# Nanobody mutations against a DUF2690 domain-containing protein

Target, a DUF2690 domain-containing protein from Thermomonosporaceae: MATATAAEAAAAPRSSAACTNAAGKYHGNVVGSHALVGYDSQGRPMEEGGTVKVWHSAACGTLWARVVKRAKYKDVARDTGISIDFYNTDLQRDDYLSSYAMTQGALETRAVPVGAHGSAQVGAAFLGDYEYTADQTVTF

Starting nanobody, numbered sequentially along the chain: QVQLQESGGGLVQPGGSLRLSCAASGDISIYDALGWYRQSPGKQRELVATITSTGIKFHVYSVKGRFTISRENAKNAWYLQMNSLKPEDTGVYYCHAGKDGGRSSWGQGTQVTVSS

Backbone model:
């Protein structure tokens, strides 16, 4: 007896045009946006150095983040980092992604498989006139 | 997968200091980021500080200027120096090691209590 059962779960085509584009940008809606704030030696907030935004695509089940630094850092490379703690829906376990580089202007992560709904923790920082940091929990 | 063990927690008065240590069972130089998180009763676990393999340090704004993360690759350990402690710093502190594409490792937690 051959009976059809529910189809096995299939991975979303994350490399498709619906989930990426030829320029390497990933699709989605912004689910988080936070300033990277610099602090003095006493822990007082001094200034914003940039912004981290987090995108999520429910159709692709993906999430990615990008830091854009202030214009004064557009043409000078600074140590810059983004971290994502997330539940990896492809591997069905907690997972971690980072992007760290000495870079000008901006830094972004690759997309990670988080599914259509969930949460993730996204941290970002760079070293400029201050140590600029942001941390956020996003839900989608 | 590396095993992590925190130490250095305890009871301290406001304004006091503690130094947390995370000891790893293996080579920490392979991780992209090492960190400290904390959890207060009834709240989500939150990031406190991170240090990358390239030496970039991230501190959340509520601890900036008071806490300092550092690492010693030769000892497979990293630390959180906690100064000017406040009651709102009370919680269980966890160390964390993250490798891109790998599974995060977490310690079991150490209690920090700040009260008079």
């Amino acid at each position: 007896m051959a009976t059809a059962t529910a189809a096995e779960a299939a991975a979303a085509p994350r490399s498709s045009a619906a989930c990426t584009n030829a320029a390497g940008k990933y699709h989605g809606n912004v689910v988080g946006s936070h300033a990277l704030v610099g602090y003095d030696s006493q822990g007082r907030p001094m200034e914003e150095g940039g912004t981290v935004k987090v995108w999520h695509s429910a159709a692709c089940g993906t999430l990615w983040a990008r830091v854009v630094k202030r214009a004064k850092y557009k043409d000078v490379a600074r140590d810059t980092g983004i971290s994502i703690d997330f539940y990896n829906t492809d591997l069905q376990r907690d997972d971690y992604l980072s992007s760290y580089a000495m870079t000008q202007g901006a830094l972004e992560t690759r997309a990670v498989p988080v599914g259509a709904h969930g949460s993730a923790q996204v941290g970002a920082a760079f070293l400029g006139d201050y140590e600029y940091t942001a941390d956020q929990t996003v839900t989608f | 997968q590396v095993q992590l063990q925190e130490s250095g927690g305890g009871l301290v008065q406001p304004g006091g200091s503690l130094r947390l240590s995370c000891a790893a069972s293996g080579d920490i130089s392979i991780y992209d980021a090492l960190g400290w998180y904390r959890q207060s009763p009834g709240k989500q676990r939150e990031l406190v500080a991170t240090i990358t393999s390239t030496g970039i340090k991230f501190h959340v704004y509520s601890v900036k200027g008071r806490f300092t993360i550092s690492r010693e690759n030769a000892k497979n350990a990293w630390y959180l120096q906690m100064n000017s402690l406040k009651p709102e710093d009370t919680g269980v502190y966890y160390c964390h090691a993250g490798k891109d594409g790998g599974r995060s490792s977490w310690g079991q937690g150490t209690q920090v209590t700040v009260s008079s």

All structures and binding outcomes here were computed rather than measured.

## 1. F58Y+R103P

Versus the running best, then the starting nanobody, F58Y+R103P was predicted to bind better. In CDR2, Y58 kept the contact with target A125 and the backbone hydrogen bond to E131, but lay against target E131 and T133 instead of G81 and Y100. In CDR3, proline still touched target R93 without placing a second positive charge beside it. Binder D100 and G102 gained hydrogen bonds to the target backbone at S98 and Y96, while binder H59 and V60 lost contacts. Relief of charge repulsion may have helped, though neither mutation was tested alone. Both were carried forward.

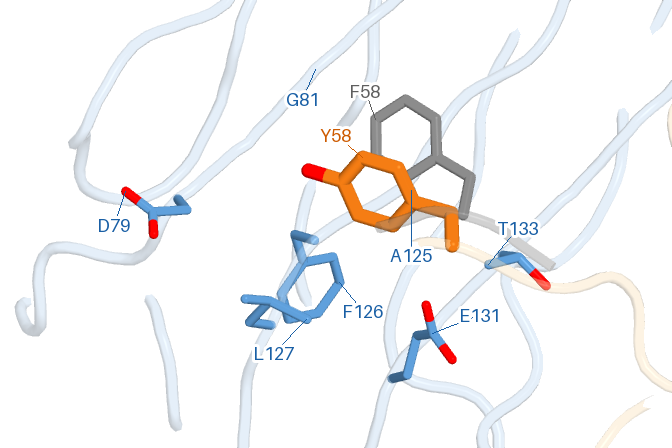
F58Y near target A125, E131 and T133, with the old side chain gray, the new one orange and target residues blue. Throughout, dashed lines are the polar contacts of just the one model drawn; a bond that most other predictions lack is treated as absent in the text.

## 2. D32M+G102N+P103S

Carrying D32M+G102N+P103S, the binder was predicted to bind far worse than the running best. No reliable pose emerged. D32 in CDR1 had hydrogen-bonded to target S98, which methionine is poorly suited to do. In CDR3, G102 had paired its backbone with target Y96, and P103 had rested on target R93. Any of the three mutations could have been responsible.

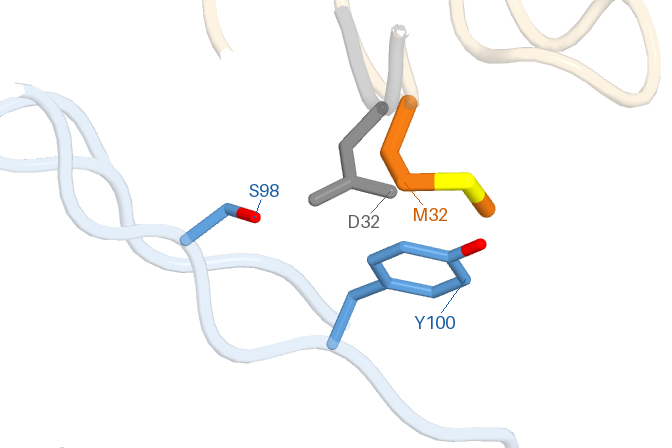
D32M laid onto the earlier design's pose, with target S98 and Y100.

## 3. G101Y

Our model suggested that G101Y greatly hindered recognition of the target. Binder G101 had formed a backbone-to-backbone hydrogen bond with Y96 on a target strand, and the mutant could not be placed with confidence. Glycine allows close approach and unusual backbone angles, so tyrosine may have crowded the site or reshaped CDR3.

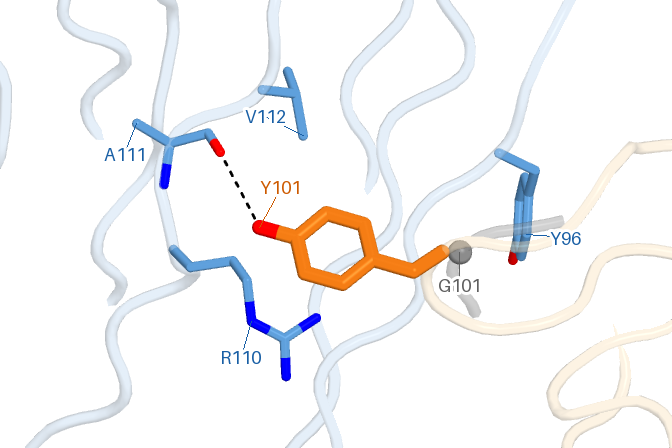
G101Y with target Y96, R110, A111 and V112.

## 4. S104D

Against the target, the S104D mutant was predicted to perform far worse than the running best. In CDR3, S104 had hydrogen-bonded to the side chain of target D85 and the backbones of D94 and D95. Aspartate brought a negative charge toward these three acidic residues, a plausible reason why no dependable complex was found.

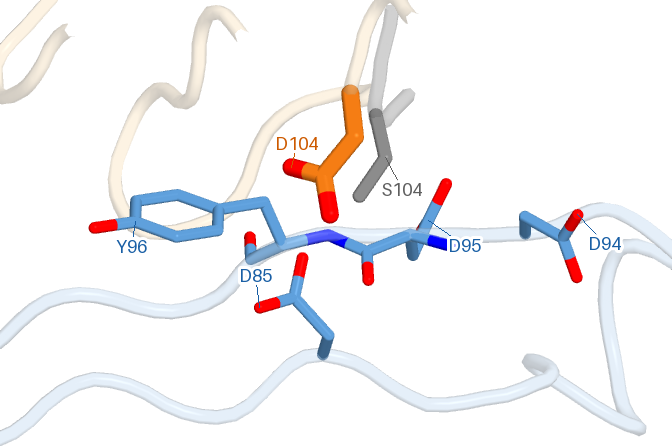
S104D laid onto the earlier design's pose, with target D85, D94, D95 and Y96.

## 5. Y58N+S104Y

In comparison to the running best, the binder carrying Y58N+S104Y showed a large loss of predicted affinity. Its position on the target was unresolved. Asparagine removed the ring that had covered target A125, E131 and T133, while tyrosine put a bulky ring where serine had bonded to target D85. Either could have disrupted the fit.

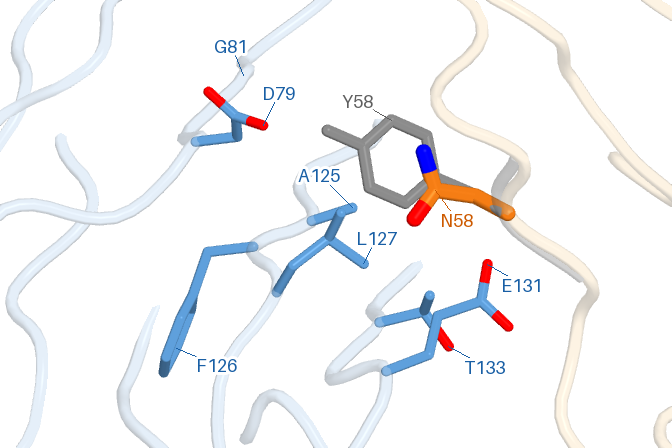
Y58N laid onto the earlier design's pose, with target A125, E131 and T133.

## 6. D32E

Versus the running best, D32E was predicted to bind far worse. The mutation kept the charge and added just one methylene group, yet left no trustworthy pose. Binder D32 may have needed its short reach to bond with target S98 or to shape CDR1, although that one contact hardly explained so large a drop.

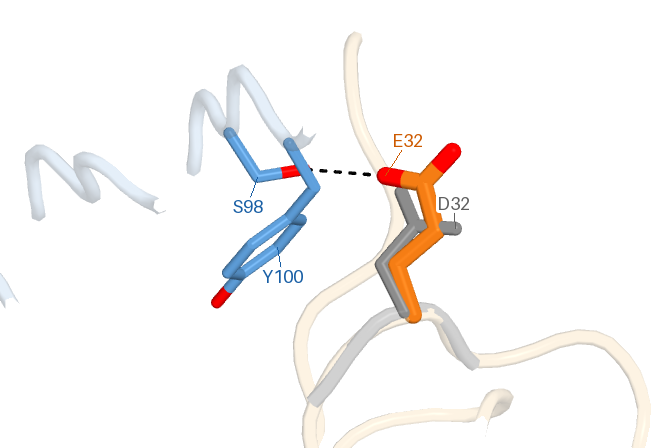
D32E with target S98 and Y100.

## 7. Y58K+G101H+P103N

Carrying Y58K+G101H+P103N, the binder was expected to bind far worse than the running best. Lysine replaced the ring over target A125 and T133, and asparagine replaced the proline against target R93. Histidine added bulk at the glycine paired with target Y96. The lack of a credible pose echoed G101Y, but the three effects could not be separated.

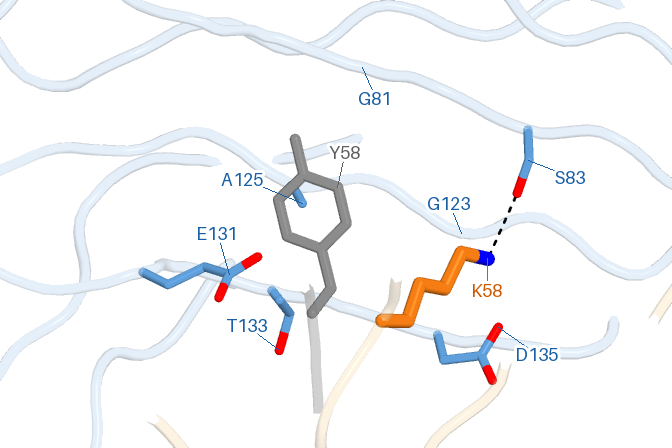
Y58K with target A125, E131, T133 and D135.

## 8. A33L+K99F+S104H

Our model suggested that A33L+K99F+S104H severely hindered recognition of the target. A33 in CDR1 and K99 in CDR3 had only grazed target Y96, and larger hydrophobic side chains there yielded no convincing complex. Because the mutant also lost the serine bonded to target D85, it said little about binder positions 33 and 99 themselves.

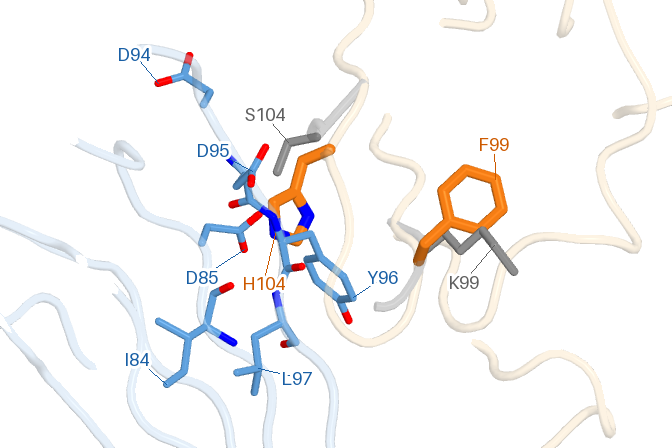
S104H and K99F laid onto the earlier design's pose, with target D85, D94, Y96 and L97.

## 9. D100S+G102L+S104I

Against the target, the D100S+G102L+S104I mutant was predicted to perform far worse than the running best. It had no well-defined pose. D100S removed the charge behind a salt bridge with target R110, S104I removed the hydroxyl facing target D85, and G102L enlarged a residue paired with target Y96. Losing two polar anchors was a likely, though unisolated, cause.

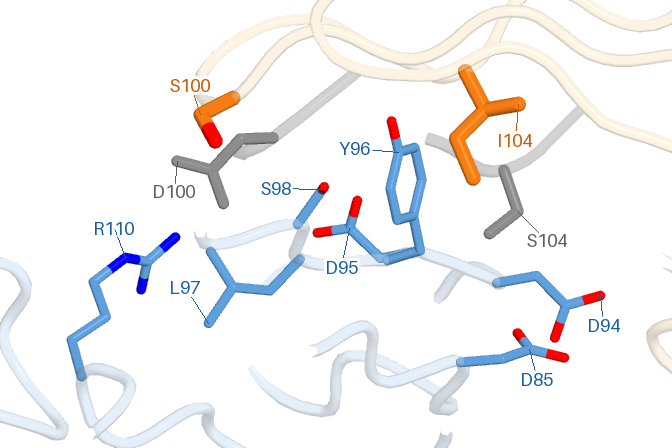
S104I and D100S with target D85, D94, S98 and R110.

## 10. G102R

In comparison to the running best, the binder carrying G102R showed a gain in predicted affinity. R102 kept the backbone pairing with target Y96 and added a backbone hydrogen bond to D95. Binder H59 gained a hydrogen bond to target E131, and P103 now touched target D94, while binder S104 lost its contacts with D94 and D95. A positive charge may have suited this acidic stretch, but no salt bridge appeared, so the gain could also have come from CDR3 settling differently. G102R was carried forward.

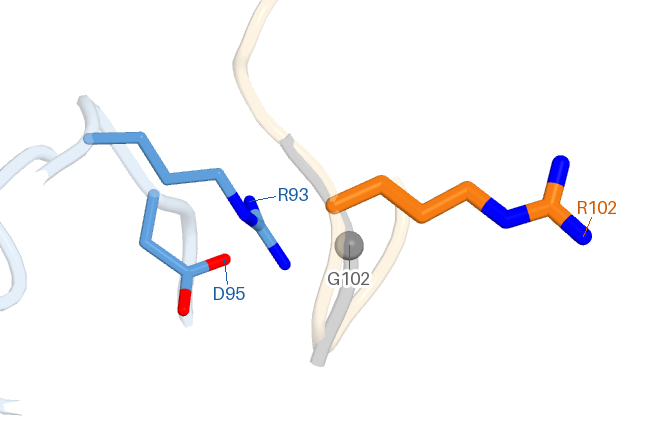
G102R with target R93 and D95.

## 11. T54H+K57T+Y58F

Versus the running best, T54H+K57T+Y58F was predicted to bind better. All three mutations lay in CDR2. T54 had made no lasting contact, whereas H54 rested against target Y100. K57 had only brushed target L127 and E131, whereas T57 hydrogen-bonded to E131. F58 covered target A125, F126, L127 and T133 just as Y58 had, suggesting that the hydroxyl was dispensable. In the framework, K64 gained contact with target G43, and R45 lost a hydrogen bond to target Q121. The new CDR2 contacts may have driven the gain, though none was isolated. All three mutations were carried forward.

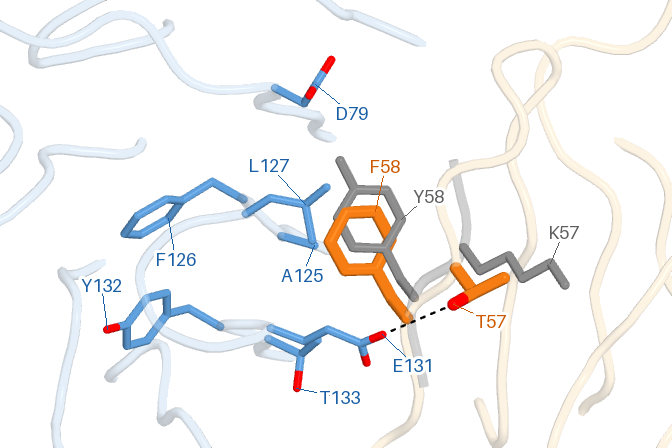
Y58F and K57T with target A125, F126, L127, E131 and T133.

## 12. G98P

Carrying G98P, the binder was predicted to bind far worse than the running best. G98 in CDR3 had scarcely reached target Y96, so lost contact did not account for the absence of a reliable pose. Proline restricts the backbone and lacks an amide hydrogen, and it may have distorted the loop.

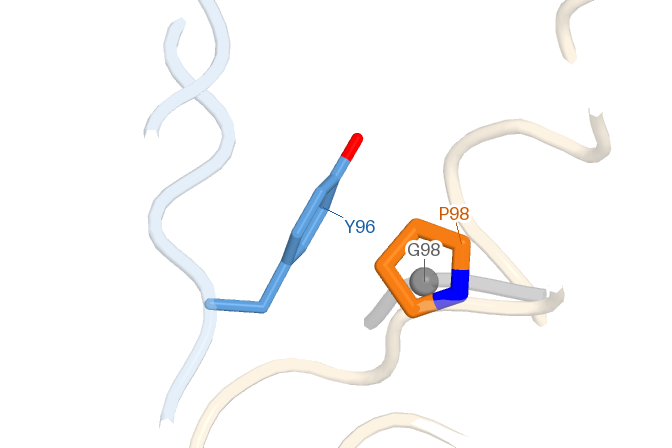
G98P laid onto the earlier design's pose, with target Y96.

## 13. H59R+R102L

Our model suggested that H59R+R102L hindered recognition of the target. In CDR2, R59 exchanged a backbone hydrogen bond to target E131 for a salt bridge with it. Neighboring F58 lost contact with target F126 and L127, and binder K64 with target G43. L102 kept both backbone bonds to target D95 and Y96, so those did not require arginine. The poorer packing or the loss of positive charge near target D95 may have outweighed the new salt bridge. Neither mutation was kept.

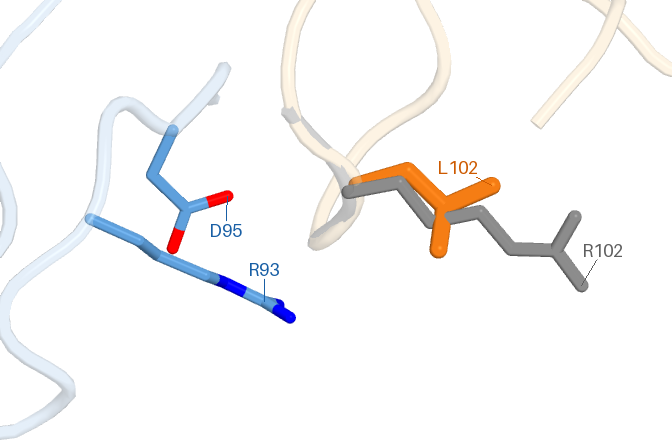
R102L with target R93 and D95.

## 14. D32Q+G98L+P103K

Against the target, the D32Q+G98L+P103K mutant was expected to perform far worse than the running best. No confident placement was found. Glutamine lengthened the residue touching target S98, leucine replaced a CDR3 glycine near target Y96, and lysine returned a positive charge to the position beside target R93. Each resembled an earlier unfavorable residue choice, and none could be singled out.

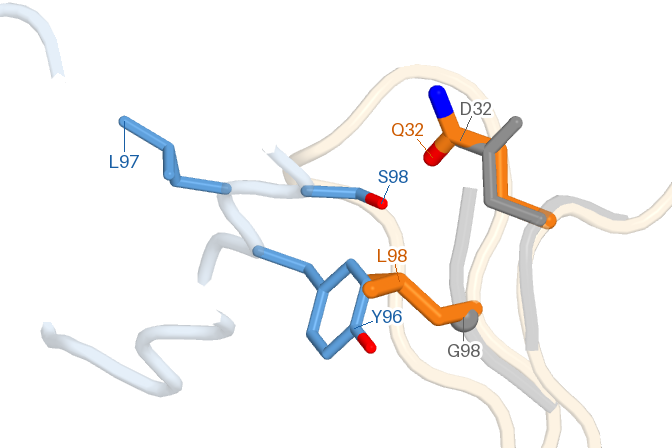
D32Q and G98L laid onto the earlier design's pose, with target Y96, L97 and S98.

## 15. D100L

In comparison to the running best, the binder carrying D100L showed a large loss of predicted affinity. Binder D100 had lain against target L97 and S98, hydrogen-bonded to the S98 backbone and formed a salt bridge with R110. Leucine is similar in shape but has no charged or polar group on its side chain. That probably explained why no dependable pose remained.

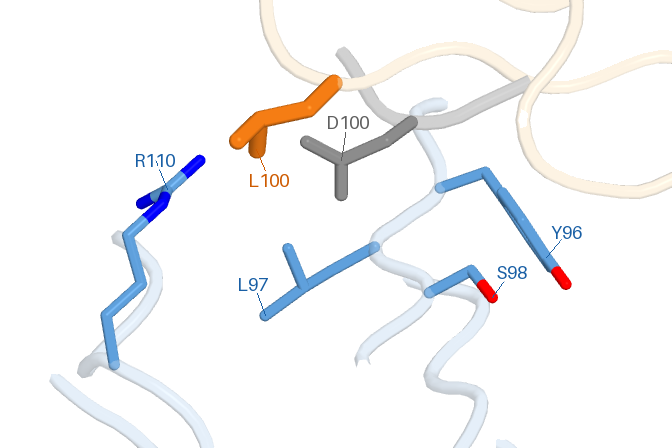
D100L with target L97, S98 and R110.

## The best design and what the target favors

The best design was mutant 11, which differed from the start by T54H+K57T+G102R+R103P, with position 58 back at phenylalanine. It was predicted to bind far better than the start, with moderate confidence in the modelled interface.

Final sequence: QVQLQESGGGLVQPGGSLRLSCAASGDISIYDALGWYRQSPGKQRELVATITSHGITFHVYSVKGRFTISRENAKNAWYLQMNSLKPEDTGVYYCHAGKDGRPSSWGQGTQVTVSS

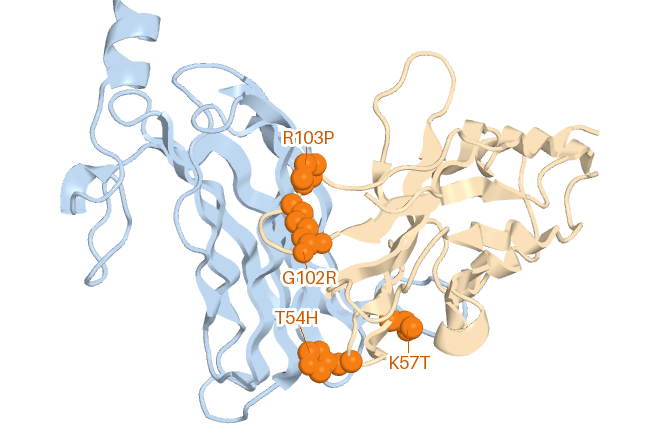
The final complex, with the target pale blue, the binder pale orange and side chains that differ from the start as orange spheres.

The predictions favored a CDR3 that paired its backbone with the target strand at D95 and Y96, through G101 and R102. Flanking this pairing, they favored an acidic D100 facing target R110 and a small, hydroxyl-bearing S104 facing target D85. Proline at binder position 103 suited target R93 and D94, and G98 probably preserved the loop's shape. In CDR1, the short D32 was preferred beside target S98.

In CDR2, the favored designs had an aromatic ring at position 58 over target A125, L127 and T133. The best also had H54 against target Y100, with T57 and the H59 backbone bonding to target E131. Framework Y61 and K64 met target Y39, and K64 formed a salt bridge with E131.

The clearest things to avoid, each predicted to weaken binding on its own, were a longer acid at binder position 32, proline at 98, leucine at 100, a bulky ring at 101 and a negative charge at 104. Evidence against a positive charge at 103 or a non-aromatic residue at 58 came only from combined mutations and was less certain.